# A minibinder for a conserved protein from Candidatus Thioglobus

The target is a conserved protein from an uncultured Candidatus Thioglobus species, and the sequence used here may be a single domain of it. The site is an exposed helix face with adjoining loops, where nonpolar side chains lie among charged ones.

Target sequence: MKTLKLLFCLLFLTSASTVFANAEYDKRQQVKALVEQGVATALAQGKEALIKQVNDSKGVFAQGDLYLFVGALDKVTILAHPYHPELVGKNLSLFNDKNGQYMSFEFVRTALEQGAGWVSYQWQKLNKETTTKHTYVMKIPTKKYFVGAGYYE

Starting binder, 89 residues: MDLKELREIIRRTFEEKSKEFKLINMEKSDGYYSAFVEFKKDGELYFAKLKGSPEDTPPEEVVDKIVEAIKKHIKETDEPDVIEVDLEE

Predicted complex (target, then binder):
Amino acid sequence: MKTLKLLFCLLFLTSASTVFANAEYDKRQQVKALVEQGVATALAQGKEALIKQVNDSKGVFAQGDLYLFVGALDKVTILAHPYHPELVGKNLSLFNDKNGQYMSFEFVRTALEQGAGWVSYQWQKLNKETTTKHTYVMKIPTKKYFVGAGYYE
Amino acid sequence: MDLKELREIIRRTFEEKSKEFKLINMEKSDGYYSAFVEFKKDGELYFAKLKGSPEDTPPEEVVDKIVEAIKKHIKETDEPDVIEVDLEE
């Protein structure tokens, strides 16, 4: 009885871990797909067309808490954001999250060093809850800006 | 010395030695130091990855090597990229 229950619990725990790993994998793939769509739009239509589409909170790049933003590589600034237009063009060099993390510098470093990669920081959801956001940033080839999108834990 | 103290030392050394550039941030990541440096004239941001330890290098030498590397980068391209700085040479 006890040994059989223990074996069943171990099988359940391994199955649950596999399900959580697959769900996170799917969220990360959705984020990457949106970022890659942003890069494709930038390459096909140019920077200003991308900015206009990203700033549209009812557009293709804003799907609730899954949304694209545009950042500069040659300044510590946001160039487009569907939900925080007040951040656009501001010097974010002193802007940090509730844990003291300076995510804007990490975006630029990641984009320059790796071309694309993940940054984790605290950010506010649309429901105003602040939680961990995992953001994928990607440099636009040969350009002075990047795009990013993320998912919340 | 902690990163906050190091950052302030290098920031002040930039202020004293460079009319053109200022330190915006200094970070330690994955076992290396990096610096974000602004060209004062237009506010353009440059990212320097440091080989070696700025803690073990005279502050004036750190600034001189970063500024020299940025000036070389500006001469060669206007594309944002990682600027490699060797503090051990």
């Amino acid at each position: 009885m006890k040994t059989l229950k223990l074996l069943f619990c171990l099988l359940f725990l391994t199955s649950a871990s596999t399900v959580f790993a697959n769900a996170e994998y799917d969220k990360r793939q959705q984020v990457k797909a949106l970022v890659e769509q942003g890069v494709a739009t930038a390459l096909a239509q140019g920077k200003e067309a991308l900015i206009k589409q990203v700033n549209d909170s009812k557009g293709v790049f804003a799907q609730g808490d899954l949304y694209l933003f545009v950042g500069a590589l040659d300044k510590v600034t946001i160039l487009a954001h569907p939900y925080h237009p007040e951040l656009v063009g501001k010097n974010l060099s002193l802007f940090n999250d509730k844990n003291g993390q300076y995510m804007s510098f990490e975006f630029v470093r990641t984009a320059l060093e790796q071309g694309a990669g993940w940054v984790s920081y605290q950010w506010q959801k649309l429901n105003k809850e602040t939680t961990t956001k995992h953001t994928y940033v990607m440099k636009i080839p040969t350009k002075k800006y990047f795009v990013g999108a993320g998912y919340y834990e | 010395m902690d990163l906050k103290e190091l950052r302030e030392i290098i920031r002040r050394t930039f202020e004293e030695k460079s009319k053109e550039f200022k330190l915006i941030n200094m970070e330690k990541s994955d076992g290396y130091y990096s610096a974000f440096v602004e060209f004062k004239k237009d506010g353009e941001l440059y990212f320097a990855k440091l080989k070696g330890s700025p803690e073990d290098t005279p502050p004036e030498e750190v600034v001189d090597k970063i500024v020299e590397a940025i000036k070389k980068h500006i001469k060669e391209t206007d594309e944002p990229d990682v600027i490699e700085v060797d503090l051990e040479e």

All structures and binding effects described here come from computation, and none has been measured in a laboratory.

The binder lays three strands across the target helix, meeting Phe105, Val108, Arg109, Leu112 and Glu113. Its third strand also runs along the target loop from Asp74 to Val76, and a binder loop reaches the target's Lys139 and Lys144. Each mutant is compared with the baseline, the best design up to that point.

## Acidic residues at the rim

The first mutation, p.Asp78Asn, removes the charge from a binder loop residue that only grazes the target's Lys144. The mutant ranks worse and is set aside. Asn78 makes the same marginal contact, but the neighbouring binder residue Glu79 loses its salt bridge to the target's Lys139. Negative charge may help position this loop near the lysines, even where direct contact is faint.

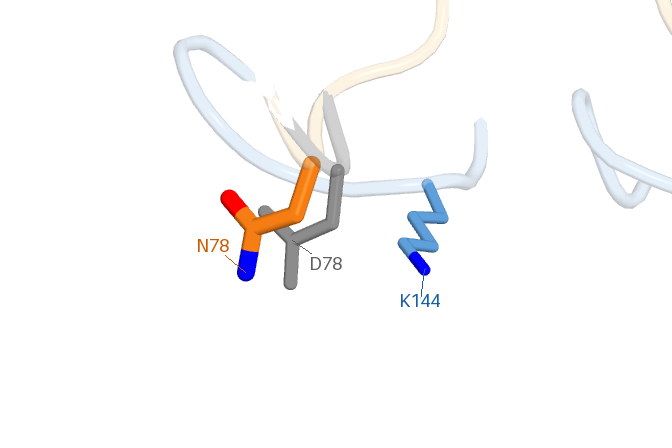
The p.Asp78Asn mutation near target Lys144, with the old side chain in gray, the new one in orange and target residues in blue. Dashes in these pictures mark polar contacts in a single prediction; the text counts only contacts that most of the models share.

On the binder's first strand, p.Glu27Ala shortens a side chain that forms a salt bridge with the target's Arg109. This is expected to hurt, so Glu27 stays. Ala27 has no consistent contact with the target, and binder Phe47 loses its packing on target Glu113. New hydrogen bonds, from binder Ser29 to Arg109 and from the Asp78 backbone to Lys144, apparently do not compensate. Alanine removes both charge and reach, and this mutant cannot separate the two.

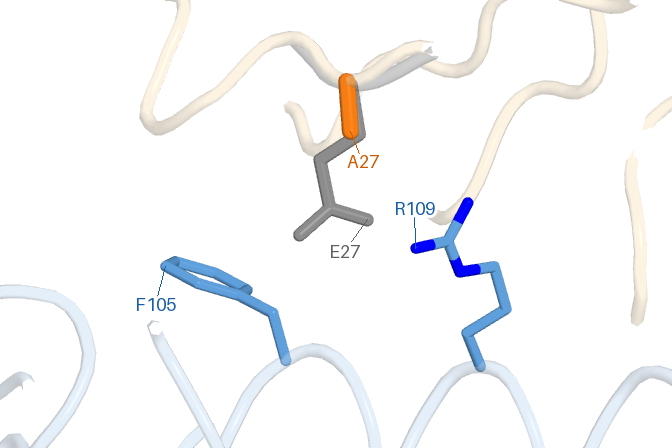
The p.Glu27Ala mutation beside target Phe105 and Arg109.

Back in the loop, p.Glu79Met replaces the binder's salt-bridge partner for target Lys139 with a neutral residue of similar length. It ranks far worse and is dropped. No reliable binding arrangement emerges, so there are no new contacts to inspect. Together with the asparagine mutant next door, it suggests that acidity in this loop helps the binder settle on the site.

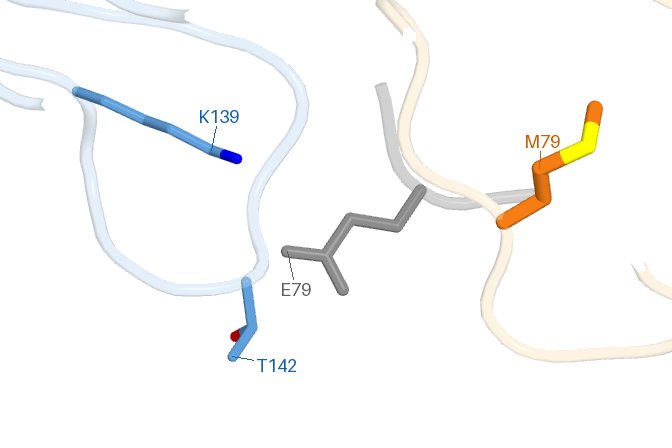
The p.Glu79Met mutant laid onto the baseline's pose, with target Lys139 and Thr142.

With p.Glu27Leu, the binder again gives up its salt bridge to target Arg109, this time for a larger nonpolar side chain. The ranking is essentially unchanged, and the baseline keeps its glutamate. Leu27 brushes the target's Phe105 and Glu106, while binder Tyr32 gains a hydrogen bond to Arg109. The salt bridge thus appears replaceable, perhaps because leucine fills space that alanine leaves empty.

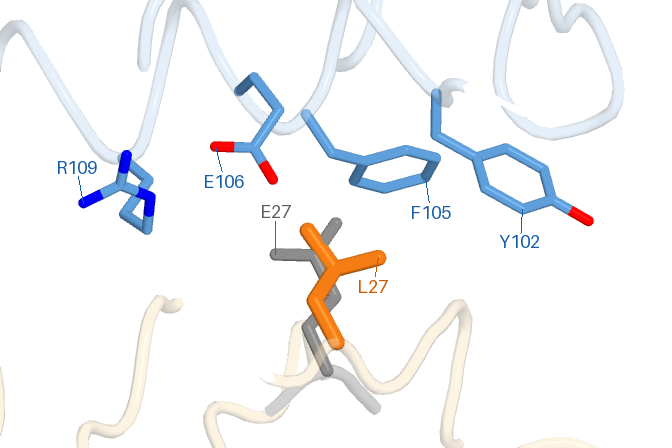
The p.Glu27Leu mutation among target Tyr102, Phe105, Glu106 and Arg109.

## The first strand and the target helix

The mutation p.Ile24Leu moves the branch point of a binder side chain that rests on the target's Phe105. It is predicted to stabilize the complex, and this mutant becomes the baseline. Leu24 rests on the same ring, and the backbone of binder Asp78 gains a hydrogen bond to target Lys144. Leucine may fit the ring more comfortably, although the contacts alone do not establish the cause.

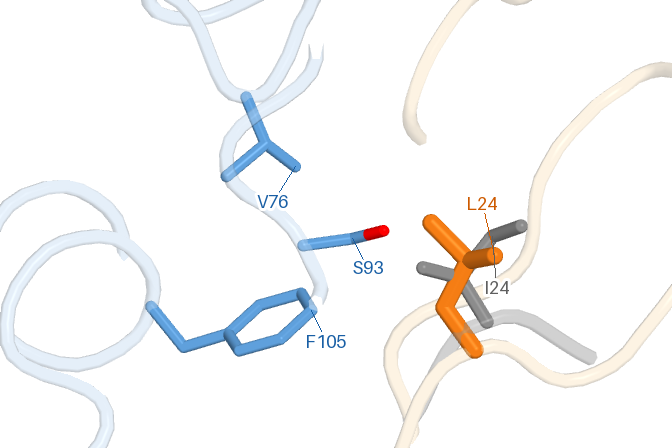
The p.Ile24Leu mutation with target Val76, Ser93 and Phe105.

Next, p.Glu27His puts a ring in place of the binder glutamate paired with target Arg109. The mutant ranks much worse than the new baseline and is discarded. His27 lies against the target's Phe105. Binder Asp30 takes over the salt bridge to Arg109, and Tyr32 gains a hydrogen bond to that arginine and packing on Glu113. These contacts do not explain the drop, and since leucine is tolerated, lost charge is unlikely to be the whole reason. Added contacts evidently need not mean a better design.

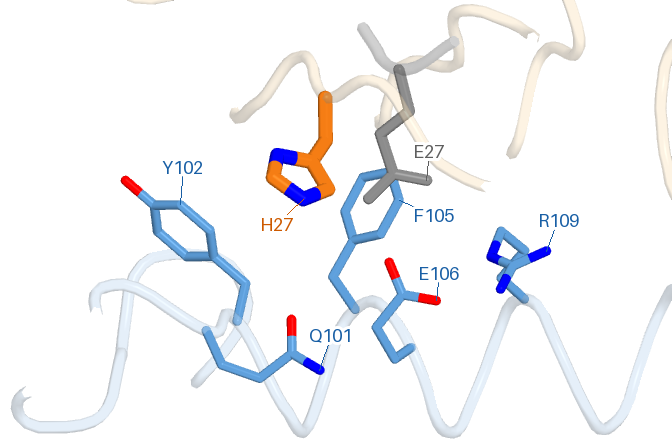
The p.Glu27His mutation near target Tyr102, Phe105, Glu106 and Arg109.

Further along the strand, p.Ser29Ile enlarges a binder residue that scarcely reaches target Arg109. The effect is predicted to be neutral, and serine is retained. Ile29 does pack against the arginine, but covering a flexible, charged side chain at the rim probably offers little.

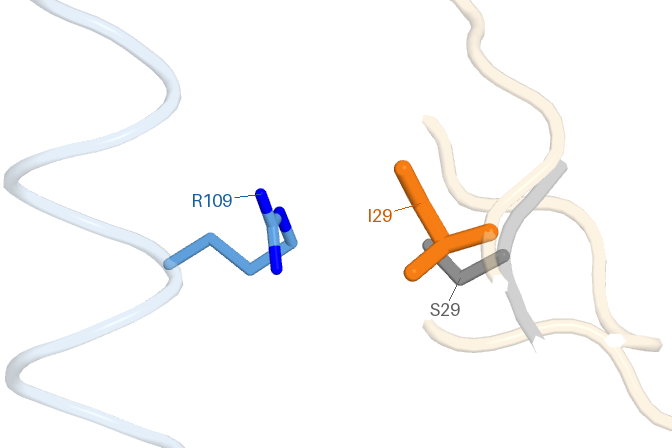
The p.Ser29Ile mutation next to target Arg109.

## The third strand

Binder Phe47 lies across the target's Arg109, Leu112 and Glu113, and p.Phe47Arg exchanges its ring for a long, positive side chain. The mutant ranks far worse and is not kept. The prediction finds no dependable placement for the binder. Arginine could in principle pair with Glu113, but it would probably cover Leu112 poorly and bring like charge close to Arg109.

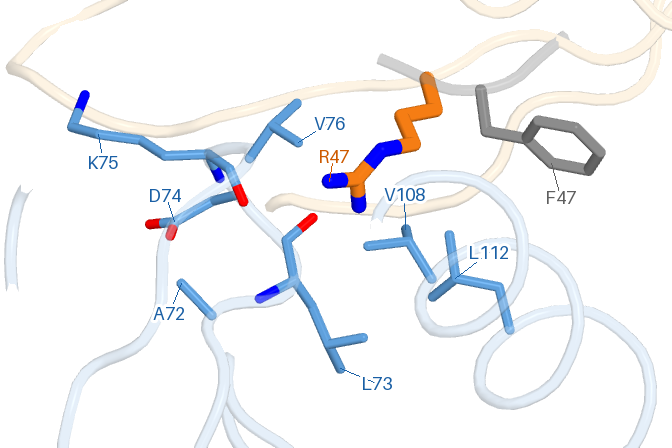
The p.Phe47Arg mutant laid onto the baseline's pose, with target residues including Asp74, Val76, Val108 and Leu112.

The mutation p.Leu45Arg alters a binder residue that forms a backbone-to-backbone hydrogen bond with target Asp74 and nestles against Asp74, Lys75, Val76 and Val108. It is predicted to destabilize the complex severely, so leucine remains. Again the binder's position is uncertain. The likely cost is the loss of a snug nonpolar fit against the valines, where a charge would be hard to accommodate.

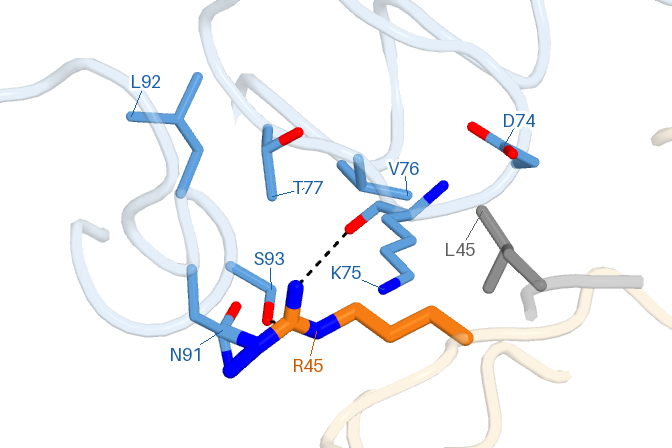
The p.Leu45Arg mutation with target residues including Asp74, Lys75, Val76 and Ser93.

A negative charge replaces the binder's ring over target Arg109, Leu112 and Glu113 in p.Phe47Glu. This is expected to hurt badly, and the baseline stands. Glu47 still touches Arg109 and Glu113, but it leaves Leu112 and sits close to the like charge of Glu113. Binder Lys49 loses its salt bridge to Glu113, Phe36 loses contact with Val108, and Glu27 approaches the acidic Glu106. Ser29 gains a hydrogen bond to Arg109, and Tyr32 gains packing on Glu113. With both charges faring poorly, position 47 seems to need its broad nonpolar surface.

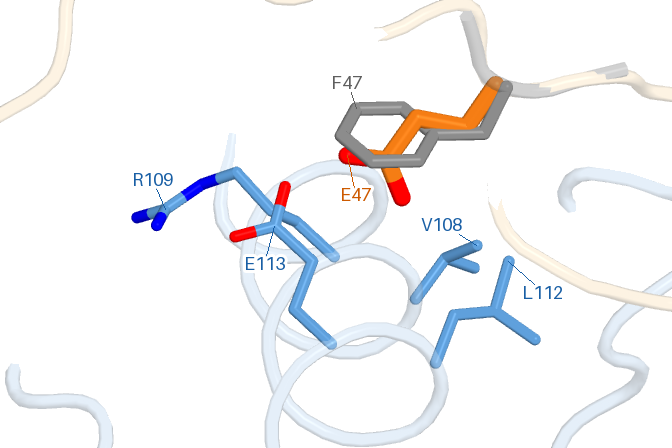
The p.Phe47Glu mutation facing target Val108, Arg109, Leu112 and Glu113.

Binder Glu44 presses against target Asp74 despite their like charges, and p.Glu44Tyr substitutes a neutral aromatic residue. The mutant ranks about level with the baseline and is not adopted. Tyr44 lies on the target's Lys75 instead. Meanwhile, binder Glu27 comes near target Glu106, and the Asp78 backbone loses its hydrogen bond to Lys144. Either the original repulsion is mild or these shifts offset its removal.

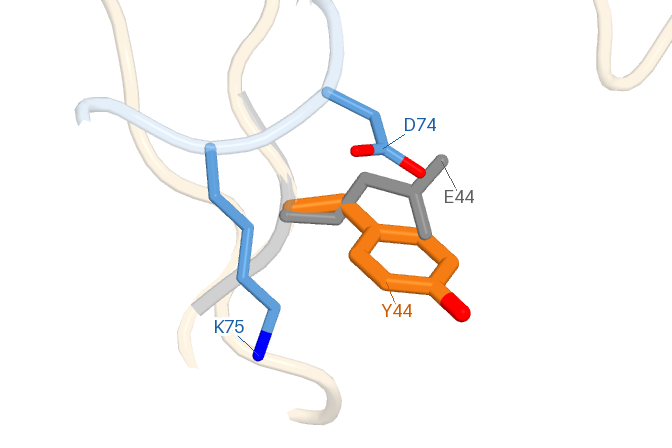
The p.Glu44Tyr mutation beside target Asp74 and Lys75.

## The binder loop and the face of the sheet

The loop mutation p.Asp81His changes a binder residue that makes only glancing contact with target Leu112. It ranks far worse, and aspartate is retained. The model cannot place this mutant with confidence, a result that so small a contact does not explain. Asp81 may support the loop's shape or contribute to its negative charge.

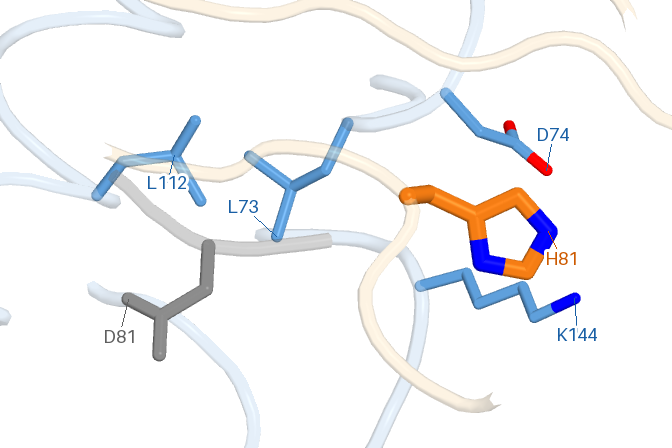
The p.Asp81His mutant laid onto the baseline's pose, with target Leu73, Asp74, Leu112 and Lys144.

On the first strand, p.Asn25Met replaces a short, polar binder side chain that touches target Phe105. The change is expected to help and joins Leu24 in the baseline. Met25 keeps the Phe105 contact and also reaches the target's Tyr102. A longer, flexible, nonpolar side chain plausibly suits these aromatic rings better than an amide does.

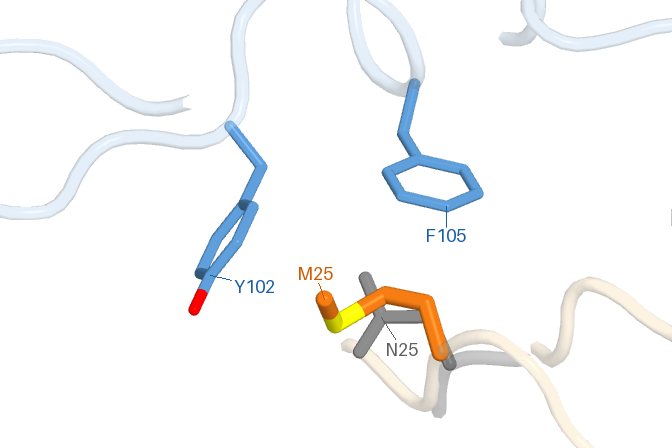
The p.Asn25Met mutation against target Tyr102 and Phe105.

The mutation p.Leu45Ala trims the binder side chain that fits against target Asp74, Lys75, Val76 and Val108. It is predicted to destabilize the complex greatly and is not carried forward. Ala45 preserves the backbone hydrogen bond to Asp74 but none of the packing. Binder Asp42 also loses its backbone hydrogen bond to Lys75, and Phe36 loses contact with Arg109. Alongside the arginine mutant, this suggests that the position needs nonpolar bulk as well as backbone pairing.

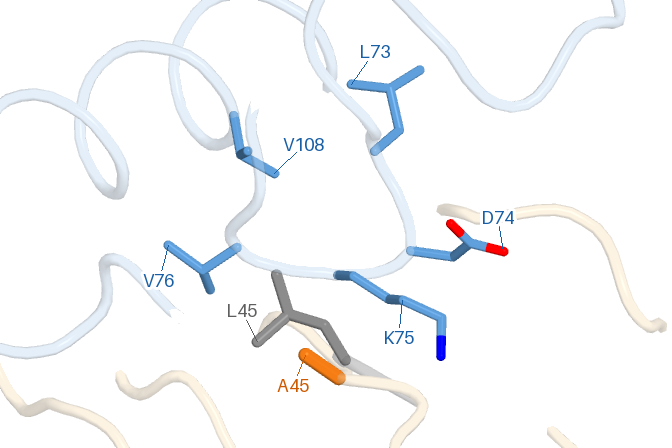
The p.Leu45Ala mutation with target Leu73, Asp74, Lys75, Val76 and Val108.

On the binder's second strand, p.Phe36Asp puts a small acid in place of a ring that covers target Phe105, Val108 and Arg109. The mutant ranks far worse, leaving the baseline as it is. No trustworthy bound structure results. Any attraction to Arg109 is probably outweighed by lost packing and by placing a charge against a nonpolar patch.

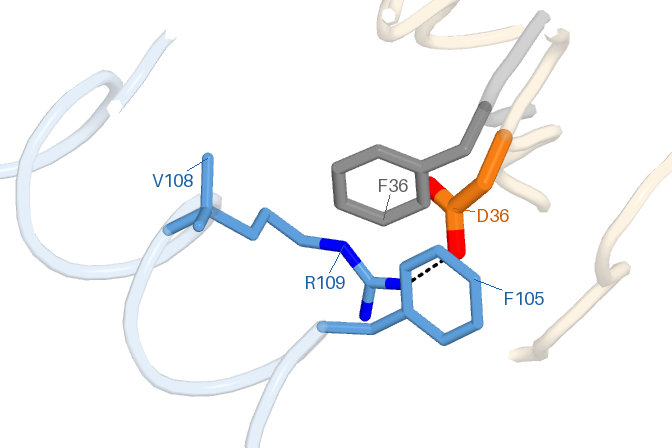
The p.Phe36Asp mutation facing target Phe105, Val108 and Arg109.

## What the site favors

The best design carries p.Ile24Leu and p.Asn25Met. It ranks far better than the starting binder, and its interface is predicted with confidence.

Final binder sequence: MDLKELREIIRRTFEEKSKEFKLLMMEKSDGYYSAFVEFKKDGELYFAKLKGSPEDTPPEEVVDKIVEAIKKHIKETDEPDVIEVDLEE

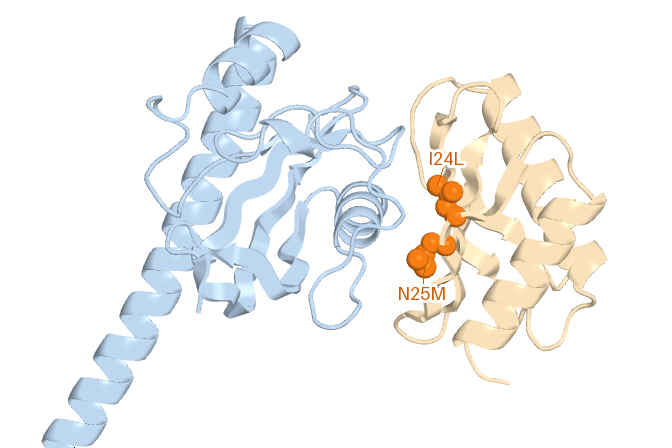
The whole final complex, with the target in pale blue, the binder in pale orange and the side chains that differ from the start as orange spheres.

The predictions favor a nonpolar core of large binder side chains: Phe36 over target Phe105 and Val108, Phe47 over Leu112, and Leu45 against Val76 and Val108, with its backbone bonded to Asp74. Beside this core, they favor leucine at binder position 24 and methionine at 25, covering the target's Phe105 and Tyr102.

They also favor keeping binder Asp78, Glu79 and Asp81. In the final model, Asp78 forms a salt bridge with target Lys144, although the earlier bridge from Glu79 to Lys139 is no longer evident. Binder Pro80 rests on Leu73 and Lys144, while Tyr32, Lys49 and Val82 gather around Glu113; these binder residues remain untested.

The rim offers some freedom, with glutamate or leucine at binder position 27, serine or isoleucine at 29, and glutamate or tyrosine at 44. The predictions argue against alanine or histidine at 27, neutralizing the acidic loop, shrinking Leu45, and putting charge at positions 36, 45 or 47.